# Nanobody substitutions against a bacterial surface antigen domain-containing protein

The target is a bacterial surface antigen domain-containing protein: MQFQFLRPTTALCILLGGICQPAQALELRWLQYSPVRYFTDKDWDMMKETARQLLNSGKDGDSATWENPESGNQGSLRALSTIEKGGTTCREAEITNQAKKRSGTSRFIFCRQADGTWKISR

The starting nanobody, numbered sequentially along its chain, is: QVQLQESGGGLVQPGGSLRLSCAASGYISGNQALNWVRQAPGEGREWVSGIFLRGDLIYYADSVKGRFTIARDNVKNTLYLLMDSLKSDDTAVYYCARVVPDTEDDSFTYYWGQGTQVTVSS

The predicted pose of the binder on its target:
């Protein structure tokens, strides 16, 4: 079906229609290339426990790793910095994960909650 | 079945602040991402920030890092975008997007809200 709704002033379009989507429309590269999209529930549990132990007990510069032999997935976490603010402890950590043929590294800020758990703030 | 409705847009001066809300009606599973995406006049869609619900992993585009904060309220089933230090370049329609990755390949299914206009102008 041919559509005659394309406007000549829009960006490069290959569609003959009323609405043109630019060639660089939404790209979710962080999700597209993130290994976490392939994590099993056990992978998530192992990563969370590894983070909990590192954030509770590790010094800045310390690292921790996990491996799940059932999935073949793995990750590492490195504590980078710690800030005490208003009775709240927040720690920056670098997380590198691997699942399938994908690997990704990201930094997150975890803040300690009243119940002793850690929640990503940034 | 999930419907998304954005609110909180408006006219604000440079340096000002706004909070956007995205109310979700329906169940959202953990293997999904909730995102803020914006589209300026005559431009393509630009990803702003996202949260992967399993693990609450938070990501920002470089253009908004340090100025914008994404947050989620699971009780209200609502996603927020706290926007500080607004600039004229932040003028756009802001969309909430639910993104469901396929578990077998690299494809995504996108579900969009209706958008809310943010205008930063003196």

All structures and binding outcomes here come from computation rather than measurement.

## Round 1: D106T

Is D106T predicted to raise affinity, reduce it or leave it unchanged?

It is predicted to reduce it. In the starting design, Asp106 in CDR3 hydrogen-bonds to target Tyr38 and forms a salt bridge with target Arg102. Threonine has no carboxylate, which may explain the loss, though the variant cannot be placed reliably. The starting design remains the current lead.

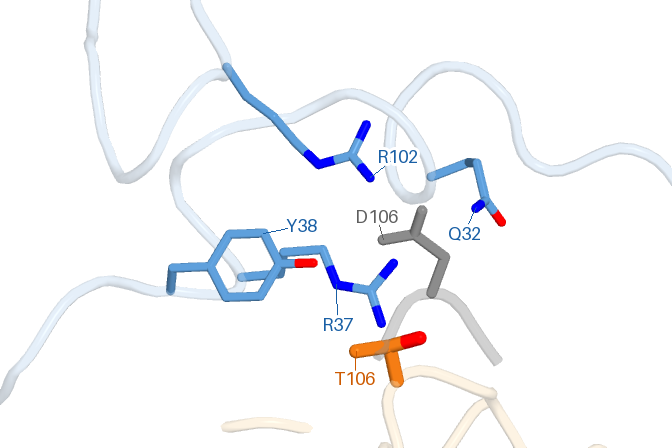
D106T laid onto the earlier pose, with the old side chain gray, the new one orange and target Gln32, Arg37, Tyr38 and Arg102 blue. Throughout, dashed lines are the polar contacts of just the one model drawn; the discussion ignores those that don't recur across predictions.

## Round 2: P101F and F108Y

How does P101F with F108Y compare with the current lead?

It matches the lead closely in predicted affinity, and neither substitution is kept. In CDR3, Pro101 only grazes target Leu31 and Arg37, while phenylalanine rests against both. Binder Phe108 lies against target Leu31, Gln32 and Arg37, while tyrosine keeps only Gln32 and adds a hydrogen bond to it. Gains and losses may cancel.

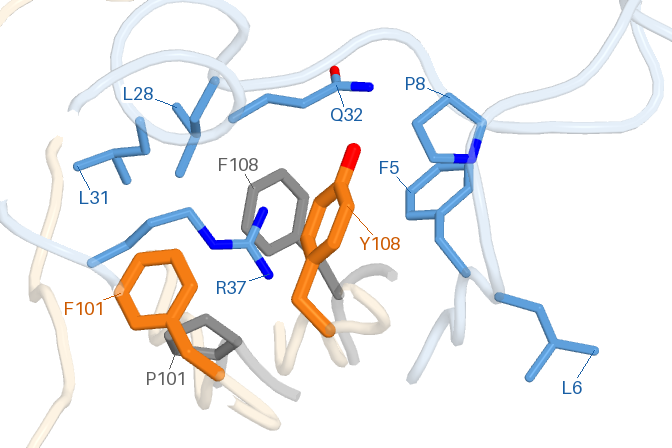
P101F and F108Y with nearby target residues, including Leu28, Leu31, Gln32 and Arg37.

## Round 3: S107D

If S107D is introduced, does predicted binding go down?

Yes, it drops, so serine stays. Ser107 in CDR3 makes only slight contact with target Arg37, and the variant's placement is uncertain. The contacts do not explain this result.

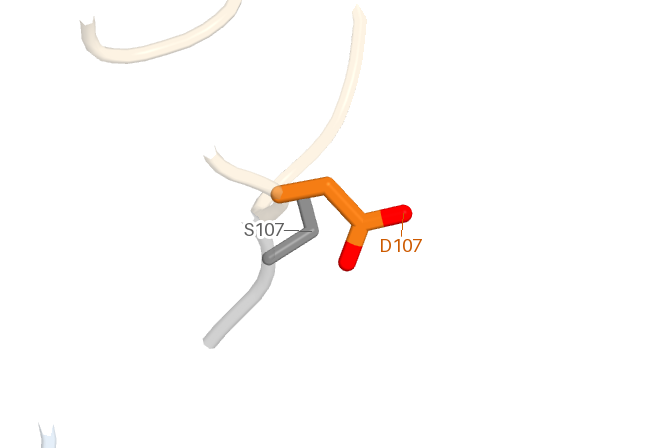
S107D laid onto the earlier pose, with no target residue close enough to be drawn.

## Round 4: R54E

Does R54E count as enhancing, reducing or neutral for computed affinity?

It counts as reducing and is set aside. Arg54 in CDR2 forms salt bridges with target Asp41 and Asp45 and leans on Trp44 in the same helix. The variant has no dependable bound structure, but glutamate would probably be repelled by this acidic patch.

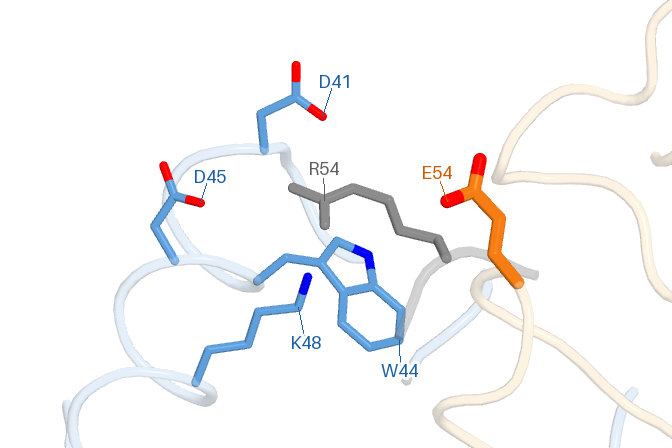
R54E laid onto the earlier pose, beside target Asp41, Trp44, Asp45 and Lys48.

## Round 5: I58W

Where does I58W stand against the current lead?

It falls short in predicted affinity, and isoleucine stays. Ile58 in CDR2 makes a hydrophobic contact with Ile120 on a target strand. Tryptophan may be too bulky here, although its modelled position is too uncertain to confirm that.

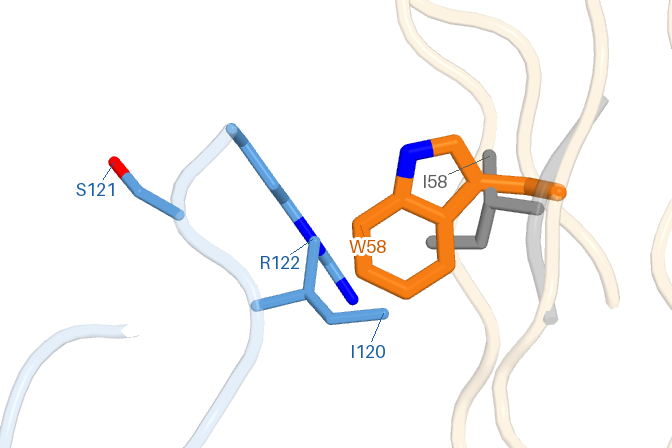
I58W beside target Ile120, Ser121 and Arg122.

## Round 6: D106N

Is binding expected to weaken with D106N?

Yes, it is predicted to drop sharply, so the lead is unchanged. Asparagine is close in shape to binder Asp106 but lacks its charge, and the contacts with target Tyr38 and Arg102 give way to an unreliable pose. Together with D106T, this suggests that the carboxylate matters in this design.

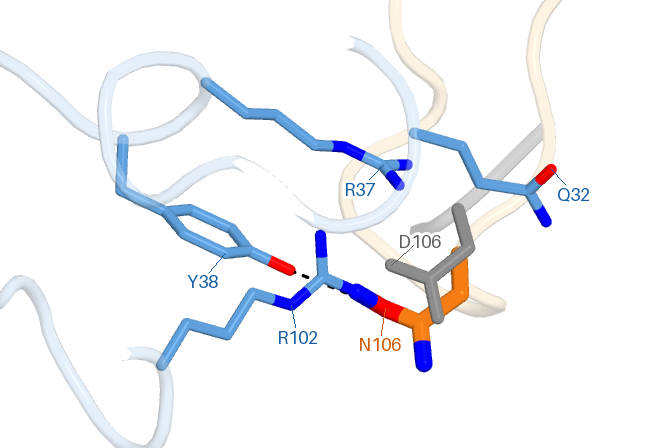
D106N with target Gln32, Arg37, Tyr38 and Arg102.

## Round 7: Y59M

Is Y59M favorable, unfavorable or neutral for predicted affinity?

It is strongly unfavorable and is not kept. Tyr59 in CDR2 sits against target Trp30 and target Phe108. No trustworthy arrangement emerges with methionine, whose flexible chain is plausibly a poor replacement for a flat ring among aromatic neighbors.

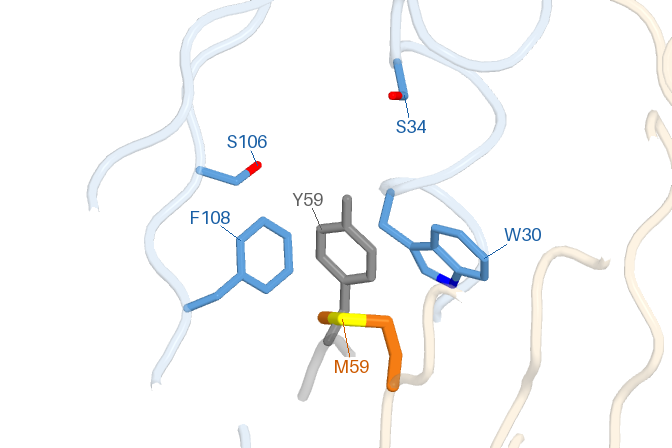
Y59M with target Trp30, Ser34, Ser106 and Phe108.

## Round 8: D102S

How does D102S measure up to the current lead?

Their predicted affinities are about equal, and aspartate stays. Asp102 in CDR3 has a backbone hydrogen bond to target Arg37, which serine only brushes. Neither that bond nor the charge appears essential.

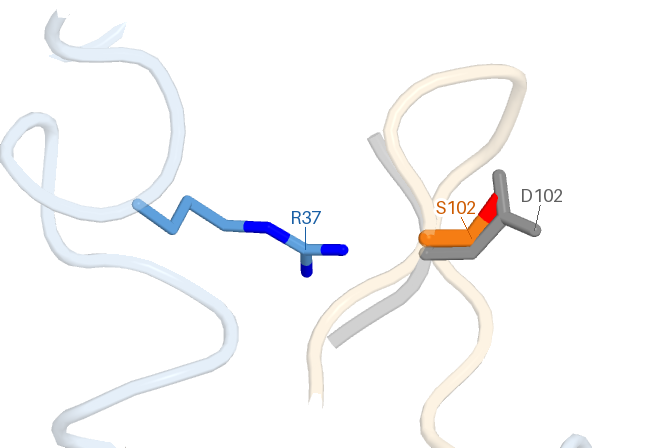
D102S beside target Arg37.

## Round 9: N31D and F52E

Do N31D and F52E together lower predicted binding?

Yes, it drops steeply, and both are discarded. Asn31 in CDR1 hardly reaches target Arg37, but Phe52 in CDR2 nestles among target Trp30, Leu31, Val36 and Trp44. The variant cannot be positioned with confidence. Burying glutamate in that hydrophobic patch is a likely cost, though the two substitutions are not tested separately.

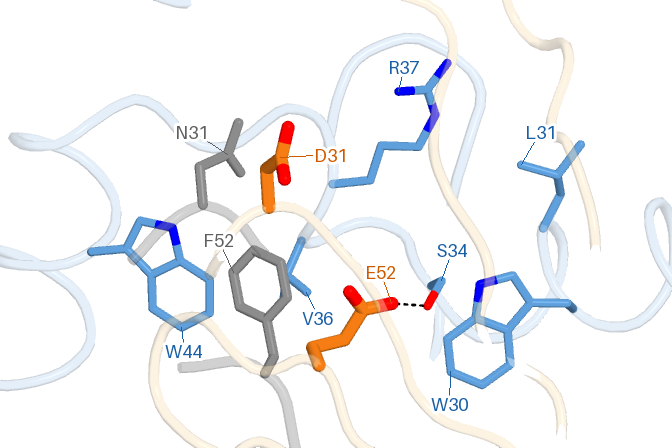
N31D and F52E with target Trp30, Leu31, Ser34, Val36, Arg37 and Trp44.

## Round 10: F108V

Does F108V enhance, reduce or preserve predicted affinity?

It enhances it, and the variant becomes the current lead. Binder Phe108 presses against target Leu31, Gln32 and Arg37, whereas valine only skims the last two. The gains come elsewhere: binder Trp47 meets target Glu27, binder Val99 meets target Leu31, and binder Asp106 adds a backbone hydrogen bond to target Arg37. The smaller side chain may let CDR3 settle more snugly.

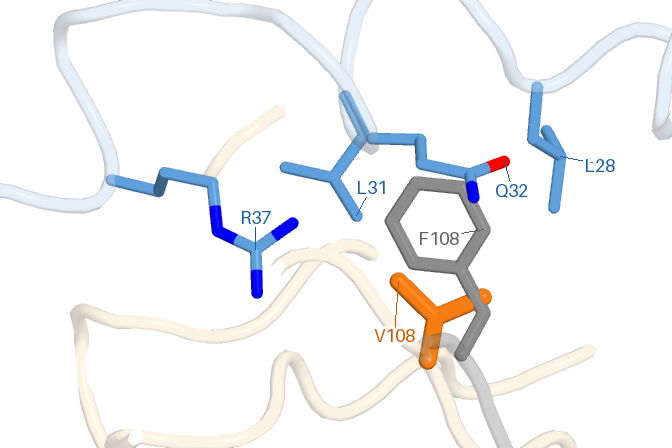
F108V with target Leu28, Leu31, Gln32 and Arg37.

## Round 11: P101D

How does P101D fare against the current lead?

It falls far short in predicted affinity and is dropped. In this lead, binder Pro101 rests against target Leu31 and Arg37. Aspartate might pair with the arginine, but it would also put a charge beside the leucine. That mismatch is a possible cause, although the variant's pose is unresolved.

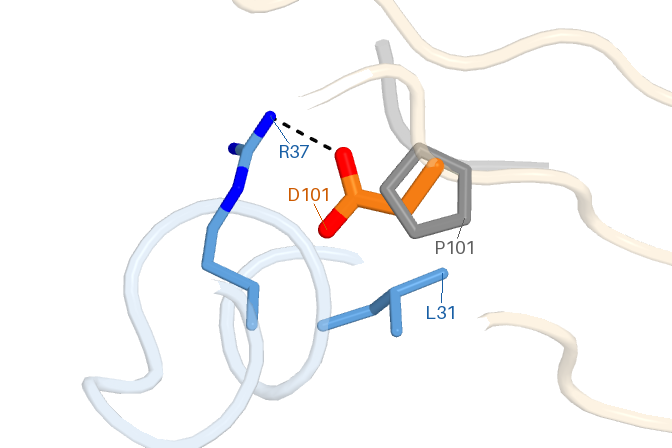
P101D beside target Leu31 and Arg37.

## Round 12: F52W and D56G

If F52W and D56G are introduced, does predicted binding fall?

No, it goes up, and both are carried forward. Binder Trp52 meets the same target residues as the lead's phenylalanine (Trp30, Leu31, Val36, Arg37 and Trp44), but with a larger ring system. Position 56, also in CDR2, has only marginal contact with target Ile120 before and after.

Binder Asn31 gains hydrogen bonds to the target backbone at Val36, Arg37 and Phe39, while binder Ile58 loses contact with target Arg122. Fuller packing or a more flexible loop could contribute, so neither substitution can take sole credit.

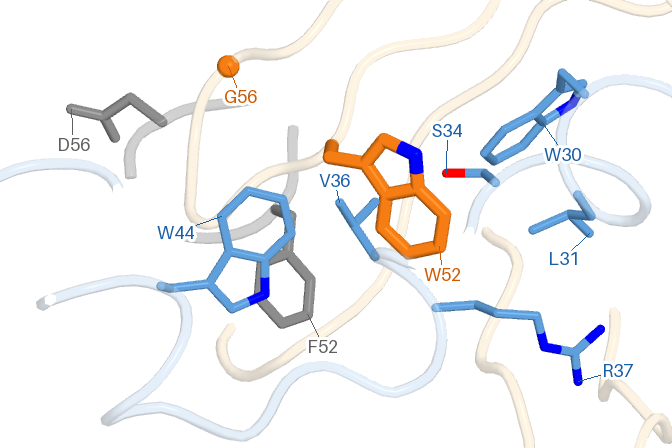
F52W and D56G with target Trp30, Leu31, Ser34, Val36, Arg37 and Trp44.

## Round 13: V99F

Is V99F expected to be affinity-enhancing, affinity-reducing or neutral?

It is predicted to be neutral, and valine stays. Either side chain at this CDR3 position contacts target Leu31, so the added bulk finds no new partner.

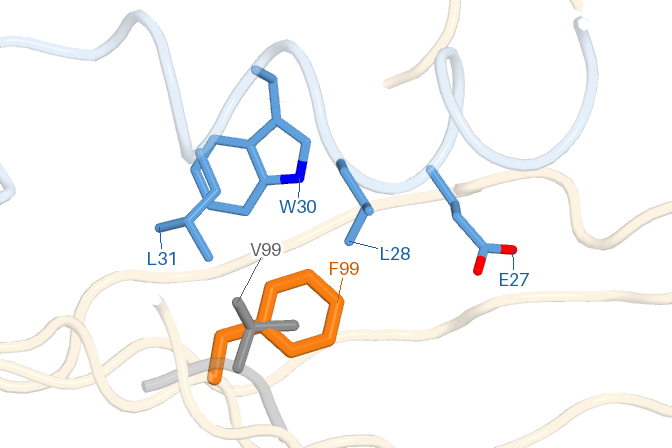
V99F with target Glu27, Leu28, Trp30 and Leu31.

## Round 14: P101F

How does P101F alone compare with the current lead?

It outperforms the lead in predicted affinity and replaces it. Binder Pro101 by now lies against only target Arg37, while phenylalanine also covers target Leu31. That hydrophobic contact seems to outweigh losing the backbone hydrogen bonds from binder Asp105 and Ser107 to target Arg37, and the salt bridge from binder Asp106 to target Arg102. The same substitution brings no gain alongside F108Y in round 2, so its value probably depends on its neighbors.

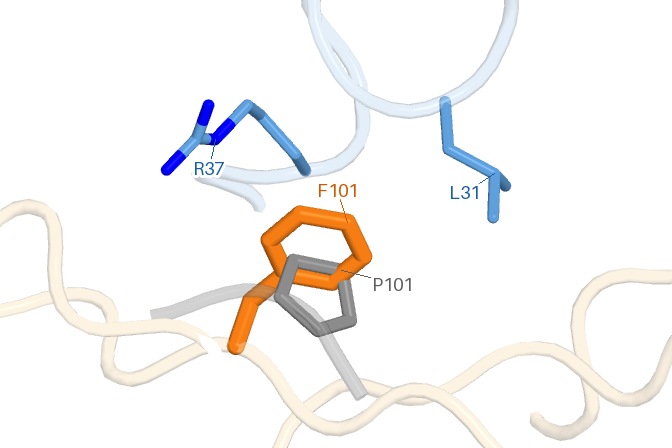
P101F beside target Leu31 and Arg37.

## Round 15: R54S

Does R54S make predicted binding go down?

No, it holds steady, and the lead keeps arginine. Serine gives up the salt bridges to target Asp41 and Asp45 but retains contact with target Trp44 and a backbone hydrogen bond to target Lys48. It also removes a positive charge near that lysine. Elsewhere, binder Asn35 and Val37 reach target Leu28, and binder Arg45 forms a salt bridge with target Glu27, which may compensate. The R54E penalty therefore looks more like repulsion than the loss of essential salt bridges.

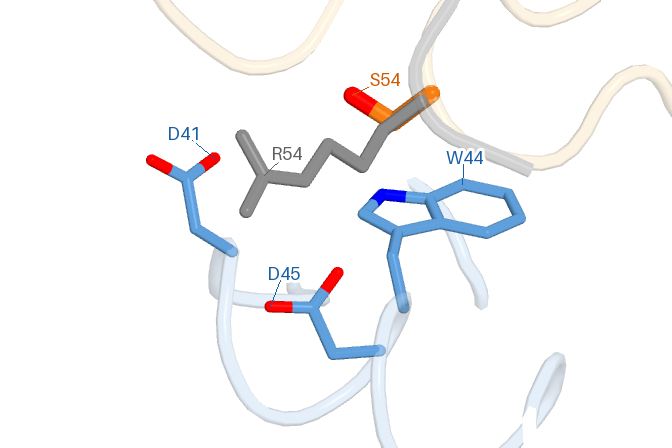
R54S with target Asp41, Trp44 and Asp45.

## Round 16: L57P

Does L57P raise, lower or maintain computed affinity?

It lowers it greatly, so leucine stays. Leu57 in CDR2 fits against target Trp44, Met47 and Phe108. Proline keeps only the last of these, and the binder shifts on the target. Lost hydrophobic contact and a constrained backbone may both contribute.

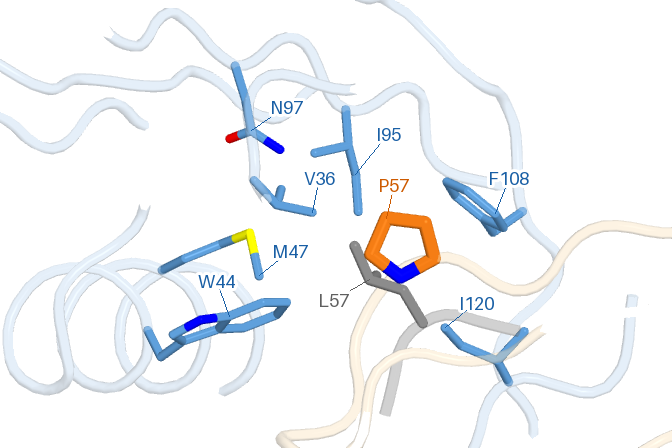
L57P with nearby target residues, including Val36, Trp44, Met47 and Phe108.

## Round 17: F101D

Where does F101D rank relative to the current lead?

It falls far below the lead in predicted affinity and is not kept. Binder Asp101 stays against target Arg37 and forms a salt bridge with it, but loses phenylalanine's contact with target Leu31. A new contact between binder Trp112 and target Leu26 does not rescue it. As with P101D, the likely lesson is that this site prefers a nonpolar surface to a complementary charge.

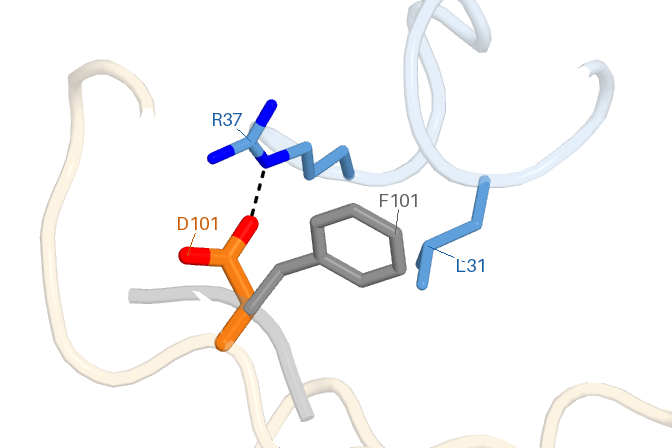
F101D beside target Leu31 and Arg37.

## The final design

The best design overall is the lead from round 14, carrying F52W, D56G, P101F and F108V. Its interface is modelled with confidence, and it is predicted to bind far better than the start.

Its sequence is: QVQLQESGGGLVQPGGSLRLSCAASGYISGNQALNWVRQAPGEGREWVSGIWLRGGLIYYADSVKGRFTIARDNVKNTLYLLMDSLKSDDTAVYYCARVVFDTEDDSVTYYWGQGTQVTVSS

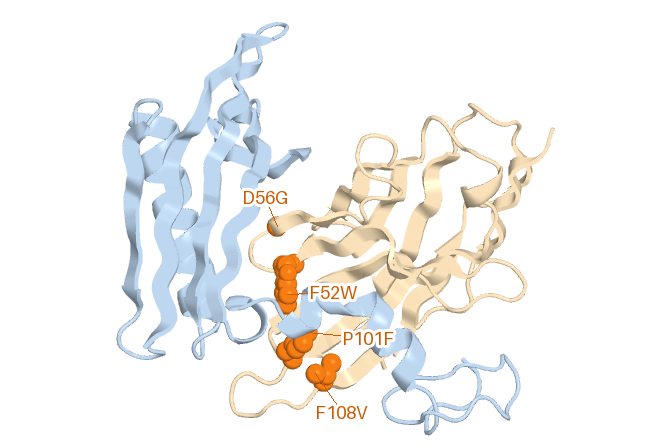
The whole final complex, with the target pale blue, the binder pale orange and the side chains that differ from the start shown as orange spheres.

## What does this target want from a binder?

The predictions favor hydrophobic coverage of target Trp30, Leu31, Val36, Trp44, Met47 and Phe108. In the binder's CDR2, that means aromatic rings at 52 and 59 and leucine at 57, with isoleucine at 58 against target Ile120. Tryptophan at 52 is favored as a pair with glycine at 56. In CDR3, the best combination is phenylalanine at 101, spanning target Leu31 and Arg37, with a compact valine at 108.

Among polar contacts, the predictions favor keeping binder Asp106 near target Arg37 and Tyr38, and the best design has binder Asn31 hydrogen-bonded to the target backbone. The binder tolerates serine at 54 or 102 and phenylalanine at 99, without gain.

The predictions argue against acidic residues at binder positions 54, 101 and 107, and against N31D with F52E. They also disfavor proline at 57, tryptophan at 58, methionine at 59, and threonine or asparagine at 106.